# Side-chain swaps in a minibinder against a Plasmodium adenylate kinase homolog

The target was the adenylate kinase isoenzyme 6 homolog of Plasmodium falciparum: MKRKVPNIIITGVPGSGKSTLCEELKEIINKELLKRNDMEGFEMTHLNLSNIIKDERLYKEFDDELDASIYSEELLNEYLKKKYKLEKGGYIIDFHDINFVKDVDIIDKIFLLTIQTNFLYERLEKRNYTKEKIKNNIECEIFQVIKEDILDHFPNTNILQEIENNDLQQYDNNLSIIKNWVLSYI

The starting design was a 64-residue minibinder: MTVPELAEAAAGMPTPDALQFLDEALDDLIDRYEAVRDTDPEEAERLMEAILGIFRLRMAVSQR

Structure prediction before any mutation:
């Protein structure tokens, strides 16, 4: 059965701009939903999984930099099932990893933010990331690790849409692309 | 070419040309890295270090 509001994943390497985009996207979509009489009681909720994992201690071993690659998928899924109603829709899921998703049918669309490696390098260096952390993130983007994970994990490859997020103009355009997709889904 | 050799060549070019030159070198190194990533981890590591060096050089060239 089709959900009345979709579940979407916004993903990309750390530094790609996911969380800022997701928070603003939530605000602009919910503003549009208030204008629709048939959407009373429905809203989009931003699930910042990195923050949830850290705040709820959904890991077996803590990394000082909070490397979500060491989180517990079992604990994360148990928490999400207990606290949220993903089957009803309305979630903007913000995370750099999609492998935790066990029921692929719960996700209606995935937007992958990509970033040119020279822009990514500048952002990570200005954030005082260690050389090793910068190297790992650049490798992840070069190898398209997140894209390959999505294609391996989700049988319907049409679920994935890649969008570049290198500058403010692209960011504003991406807000429009995703908002319009969500509104047309409804 | 090594990163120091690329730096010397880029110093002799107008900035837009230098950035394009470095972008082409980056593309080549990334292709070579992709070709060996599964089979030669020592070479993959050397290529990644070169890639990071060119990113740093590109940033310096863009600011001159």
């Amino acid at each position: 059965m089709k959900r009345k509001v979709p579940n979407i994943i916004i993903t990309g390497v750390p530094g790609s701009g996911k969380s800022t985009l997701c928070e603003e996207l939530k605000e602009i979509i919910n503003k549009e939903l208030l204008k629709r009489n048939d959407m009373e009681g429905f809203e989009m909720t931003h699930l910042n999984l990195s923050n949830i994992i850290k705040d709820e201690r959904l890991y077996k071993e803590f990394d000082d930099e909070l490397d979500a690659s060491i989180y517990s998928e079992e604990l994360l899924n148990e928490y999400l099932k207990k606290k949220y109603k993903l089957e009803k829709g309305g979630y903007i899921i913000d995370f750099h990893d999609i492998n935790f998703v066990k029921d692929v049918d719960i996700i209606d669309k995935i937007f992958l933010l990509t970033i040119q490696t020279n822009f990514l390098y500048e952002r990570l260096e200005k954030r005082n990331y260690t050389k090793e952390k910068i190297k790992n993130n650049i490798e992840c983007e070069i190898f398209q690790v997140i894209k390959e994970d999505i294609l391996d994990h989700f049988p319907n490859t049409n679920i994935l849409q890649e969008i570049e997020n290198n500058d403010l103009q692209q960011y504003d355009n991406n807000l429009s692309i995703i908002k319009n997709w969500v509104l047309s889904y409804i | 070419m090594t990163v120091p050799e690329l730096a010397e060549a880029a110093a002799g070019m107008p900035t837009p040309d230098a950035l394009q030159f470095l972008d082409e070198a980056l593309d080549d190194l990334i292709d070579r890295y992709e070709a060996v990533r599964d089979t030669d981890p020592e070479e993959a590591e050397r290529l990644m270090e070169a890639i990071l060096g060119i990113f740093r050089l590109r940033m310096a060239v863009s600011q001159r």

The site lay on target helices and combined hydrophobic and aromatic residues (Y121, I134, I138, I142, F143) with polar and charged ones (T117, N118, E122, E125, K131, K135, E139). All structures and outcomes were computed, and none was tested experimentally. Each trial applied one or more swaps to the working design, the best variant up to that point, and was compared with it.

## Trial 1: M48E+R58W

M48E+R58W ranked worse than the starting design. In binder helix 3, it replaced a hydrophobic methionine with an acid and an arginine with a bulky aromatic. Neither design could be placed reliably on the target, so contacts could not explain the result.

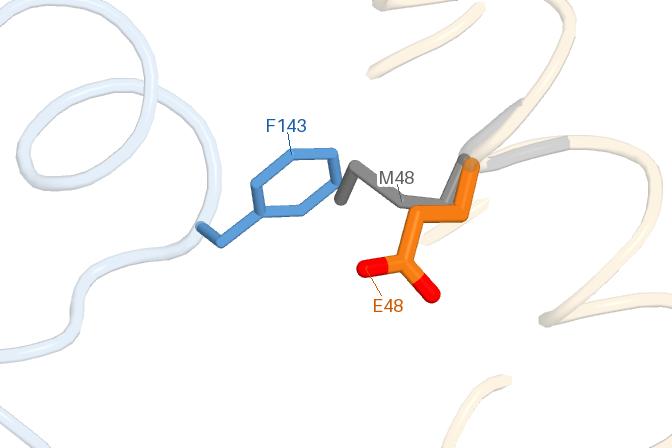
M48E near target F143, with the old binder overlaid on the new pose, the old side chain gray, the new one orange and the target residue blue. Only one of the repeated predictions is pictured each time, with dashes for its possible hydrogen bonds; a bond that most other predictions lack is treated as absent in the text.

## Trial 2: R37K

R37K left predicted binding about the same. The swap preserved a positive charge in a binder loop, and the binding mode remained uncertain.

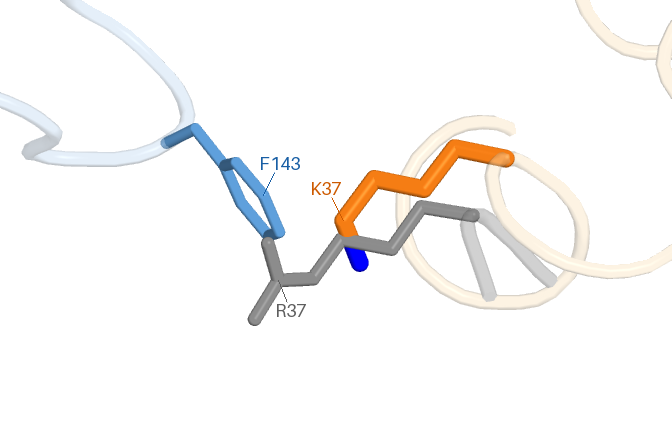
R37K beside target F143.

## Trial 3: R37K+E45R

R37K+E45R was predicted to weaken binding. Because R37K alone had been neutral, the charge reversal in helix 3 was the likelier cause, although there was no dependable pose to show why.

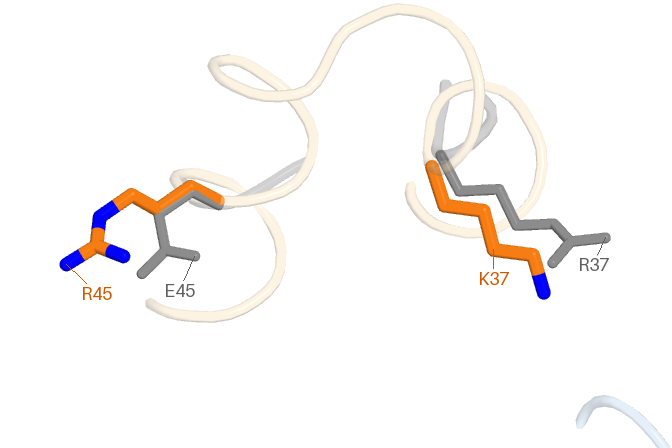
R37K+E45R, with the old binder overlaid on the new pose and no target residue near enough to draw.

## Trial 4: Y33F+R58S

Y33F+R58S was expected to reduce affinity. It removed a hydroxyl from helix 2 and a long, basic side chain from helix 3. The binder's placement was still unresolved, and the two effects could not be separated.

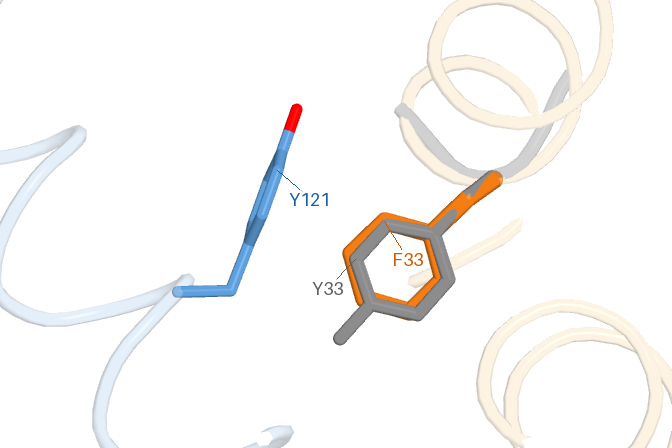
Y33F near target Y121, with the old binder overlaid on the new pose.

## Trial 5: I30V+E34M+F55W

The triple swap I30V+E34M+F55W ranked worse. Helix 2 lost a methyl group and a negative charge, while helix 3 received a larger aromatic ring. No trustworthy contacts indicated which change mattered.

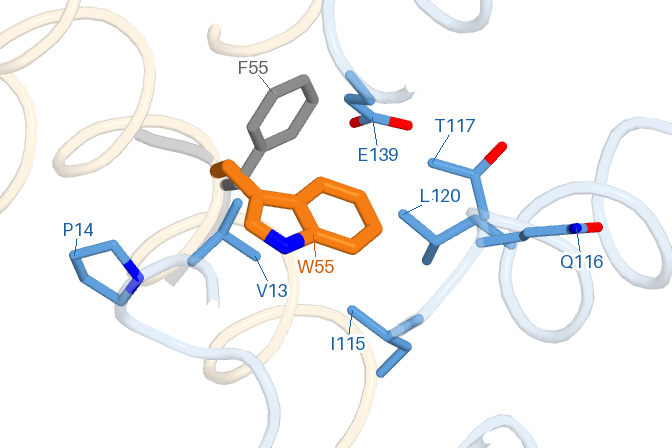
F55W among target V13, P14, T117, L120 and E139, with the old binder overlaid on the new pose.

## Trial 6: Y33F+R37K+M59H

With Y33F+R37K+M59H, the ranking was essentially unchanged. Two conservative swaps accompanied the exchange of a flexible methionine for a polar ring in helix 3, and the binder still had no well-defined position.

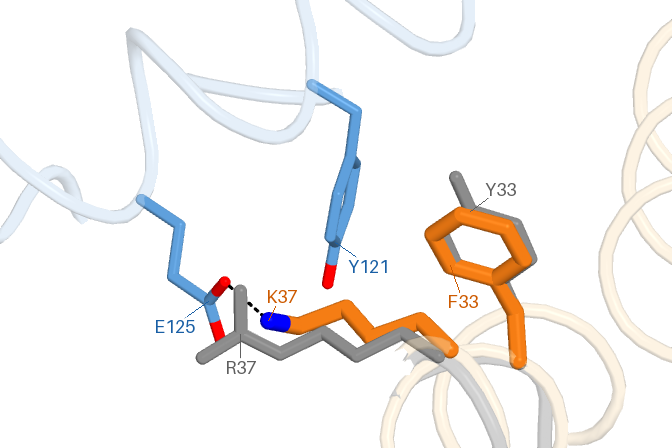
Y33F+R37K with target Y121 and E125, the old binder overlaid on the new pose.

## Trial 7: R58Q

R58Q was predicted to weaken binding slightly. Every variant lacking binder R58 had now ranked lower, suggesting some value in its charge or length, though the poses were too uncertain to identify a partner.

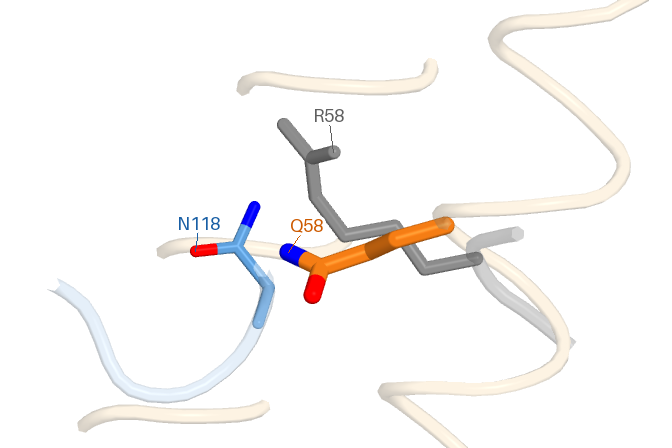
R58Q beside target N118.

## Trial 8: D23N+R37K+F55L

D23N+R37K+F55L ranked worse. Besides the previously neutral loop swap, it removed a charge from helix 2 and an aromatic ring from helix 3. Without a settled pose, the cause remained open.

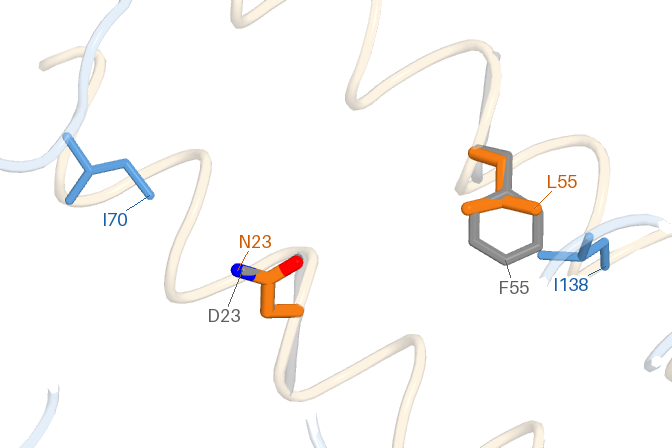
D23N+F55L with target I70 and I138, the old binder overlaid on the new pose.

## Trial 9: Y33W+R37Y+F55M

Y33W+R37Y+F55M was expected to reduce affinity. It added aromatic bulk to helix 2 and the loop and made the side chain at position 55 more flexible, again without interpretable contacts. The starting sequence remained the working design.

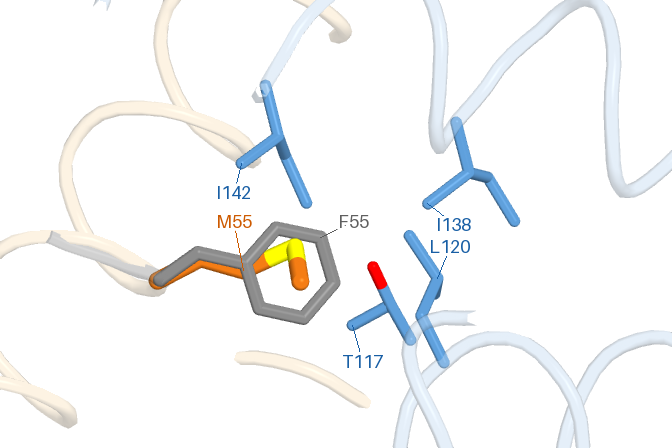
F55M among target T117, L120, I138 and I142, with the old binder overlaid on the new pose.

## Trial 10: Y33F+F55L

Y33F+F55L ranked far better and became the working design. Previously unplaced, the binder now adopted a defined pose. Its F33 lay against target E139, I142 and F143, while its L55 nestled among target T117, N118, Y121 and I138.

Losing the hydroxyl plausibly suited the nonpolar I142 and F143, and leucine may have fitted beside Y121 more easily than a rigid ring. Neither swap was tested alone, and each had appeared in variants that brought no gain. They may have needed each other, or their earlier companions may have masked a benefit.

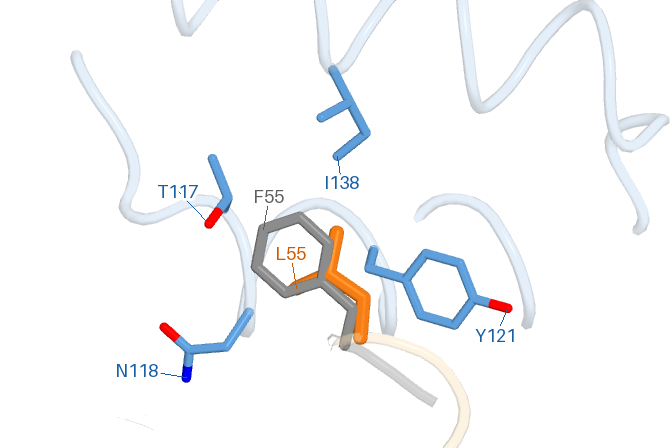
F55L among target T117, N118, Y121 and I138.

## Trial 11: L26I+E34K+R56K

L26I+E34K+R56K was predicted to strengthen binding, and all three swaps were carried forward. Binder position 26 only grazed target T117 before and after. K34 kept the contact that E34 had made with target I142 and also reached F143, while binder I51 lost its contact with I142. K56 stayed against target Y121 without the close approach to target K131 that R56 had made.

Wider coverage of the hydrophobic patch and reduced repulsion between positive charges were both plausible contributions, but neither was isolated.

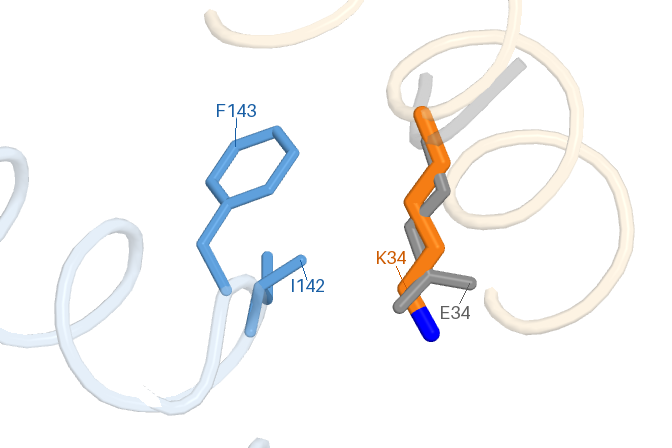
E34K beside target I142 and F143.

## Trial 12: M59H

M59H was expected to reduce affinity greatly. Binder M59 had stretched across target Y121, E122 and E125, whereas histidine touched only E122. Elsewhere, binder K34 lost target F143 and binder M48 gained target E139.

The shorter, polar ring probably could not reproduce methionine's flexible packing. The same swap had carried no evident cost in trial 6, perhaps because that design had no defined interface to lose.

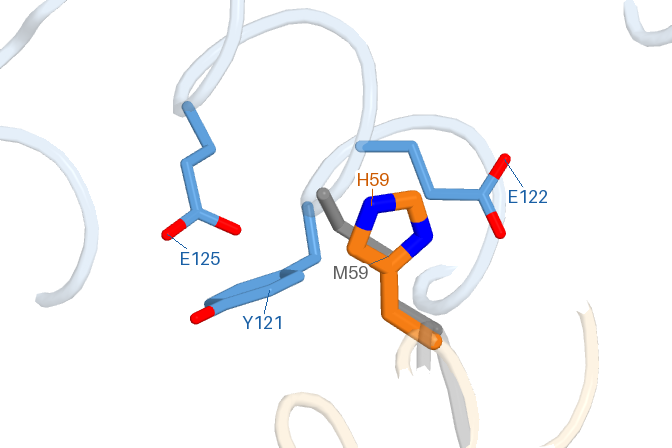
M59H with target Y121, E122 and E125.

## Trial 13: R37K

R37K again ranked about the same and was not retained. Like arginine, lysine rested on target F143. It also formed a salt bridge with target E139, and binder I30 gained contact with target T117. These additions brought no clear benefit, possibly because pairing charges near solvent scarcely repays the cost of stripping away their water.

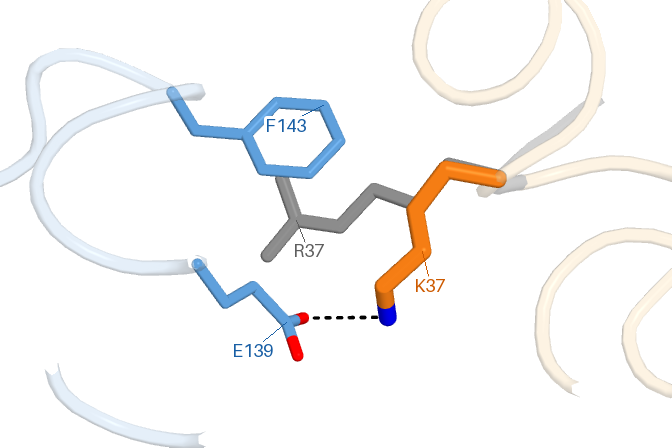
R37K with target E139 and F143.

## Trial 14: K34R+L55F

K34R+L55F ranked far worse. Binder R34 preserved the packing against target I142 and F143 and added a hydrogen bond to the I142 backbone, while F55 touched the same target residues as L55. Nearby, however, binder M59 lost target Y121, and binder L52 shifted from target K135 to K131. Binder I30 and M48 gained contacts with target T117 and E139, respectively.

The larger ring may have displaced helix 3, which would agree with trial 10, although a cost from K34R could not be excluded.

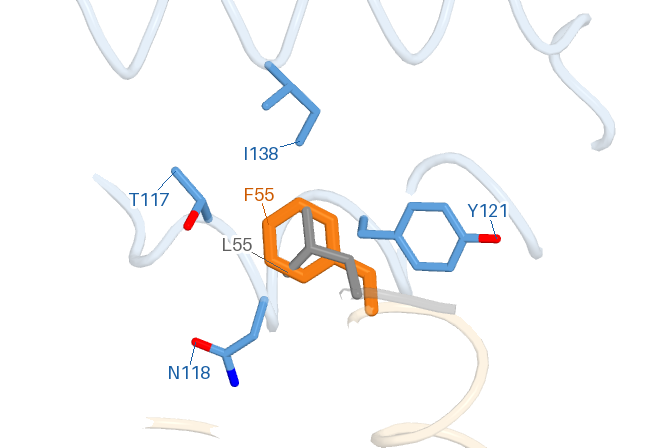
L55F among target T117, N118, Y121 and I138.

## Trial 15: L55I+M59K

L55I+M59K was predicted to weaken binding sharply. Isoleucine, which branches nearer the backbone, lost leucine's contact with target I138. Binder K59 formed a salt bridge with target E125 but gave up methionine's packing across Y121, E122 and E125.

New contacts elsewhere, including a salt bridge from binder E49 to target K135, did not compensate. Lost packing was the likely cause, though the share due to each swap was unknown.

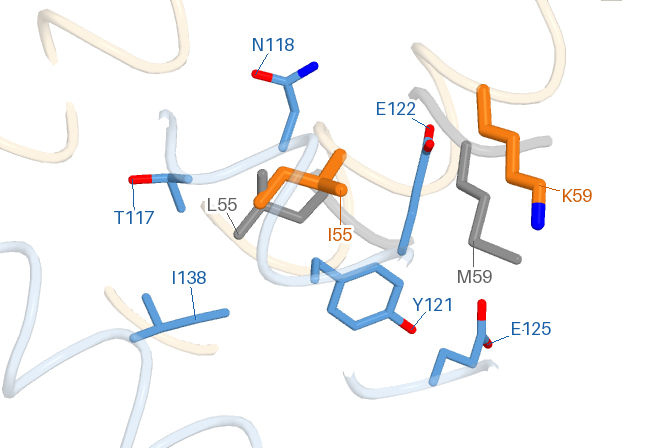
L55I+M59K with target T117, N118, Y121, E122, E125 and I138.

## Trial 16: I54T

I54T was expected to enhance affinity and joined the working design. Neither residue at this helix 3 position touched the target consistently, so contacts did not explain the gain. The smaller, more polar threonine may have acted indirectly, through the binder's own packing.

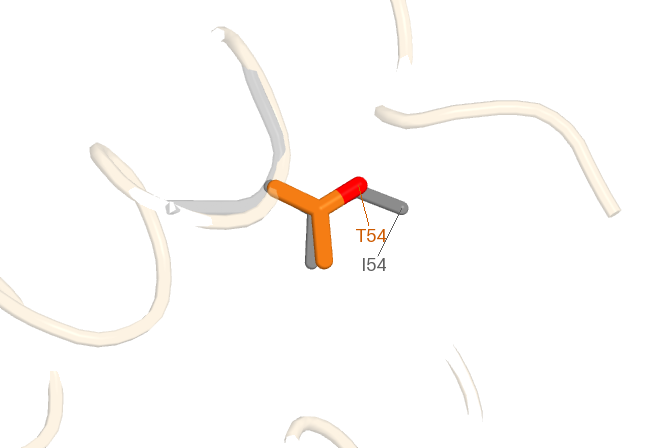
I54T, with no target residue near enough to draw.

## Trial 17: L52K

L52K ranked far worse and was discarded. Binder L52 had rested against target K135, whereas the variant adopted a different pose, with K52 against target T117 and I142. A positive charge facing K135 probably replaced favorable packing with repulsion and destabilized the original arrangement.

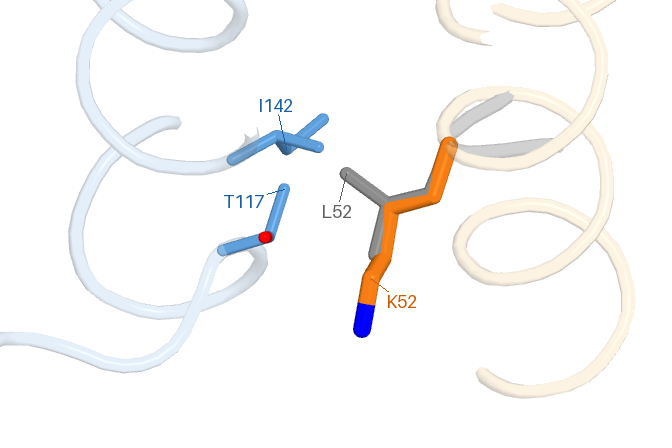
L52K with target T117 and I142, the old binder overlaid on the new pose.

## The final design and the target's preferences

The best design came from trial 16, carried L26I+Y33F+E34K+I54T+F55L+R56K and ranked far better than the start, with a confidently predicted interface.

Its sequence was: MTVPELAEAAAGMPTPDALQFLDEAIDDLIDRFKAVRDTDPEEAERLMEAILGTLKLRMAVSQR

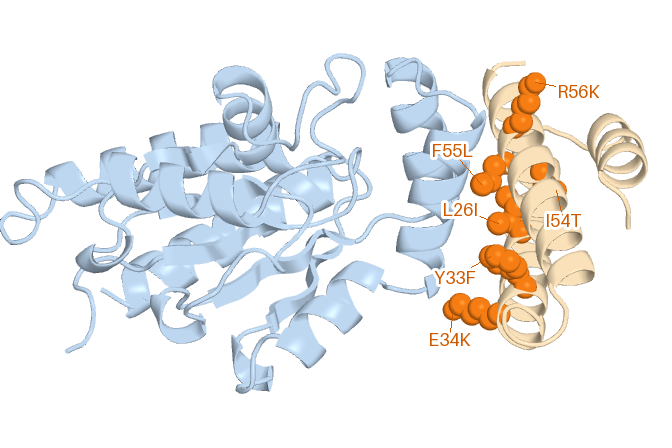
The final complex, with the target pale blue, the binder pale orange and side chains that differ from the start as orange spheres.

The predictions favored nonpolar packing on two neighboring parts of the target. Binder I30, F33, K34 and R37 covered the patch formed by target I142 and F143, with phenylalanine at 33, lysine at 34 and either basic residue at 37. Around target Y121, the best-ranked designs had leucine at binder position 55, reaching target I138, and flexible methionine at 59, extending to target E122 and E125. Binder K56 and R58 flanked these, against target Y121 and N118, respectively. The preferences at 33, 34, 55 and 56 rested on combined swaps.

Between these regions, binder M48 lay against target K135 and I138, and binder L52 against K135. The acidic binder residues E45 and E49 paired with target K135 and K131, respectively. At binder position 54, threonine was favored over isoleucine despite making no lasting contact.

The predictions argued against lysine at binder position 52 and histidine at 59 and, less directly, against aromatic residues or isoleucine at 55 and lysine at 59. Overall, they favored preserving the close fit of L52, L55 and M59 over adding salt bridges or hydrogen bonds at its expense.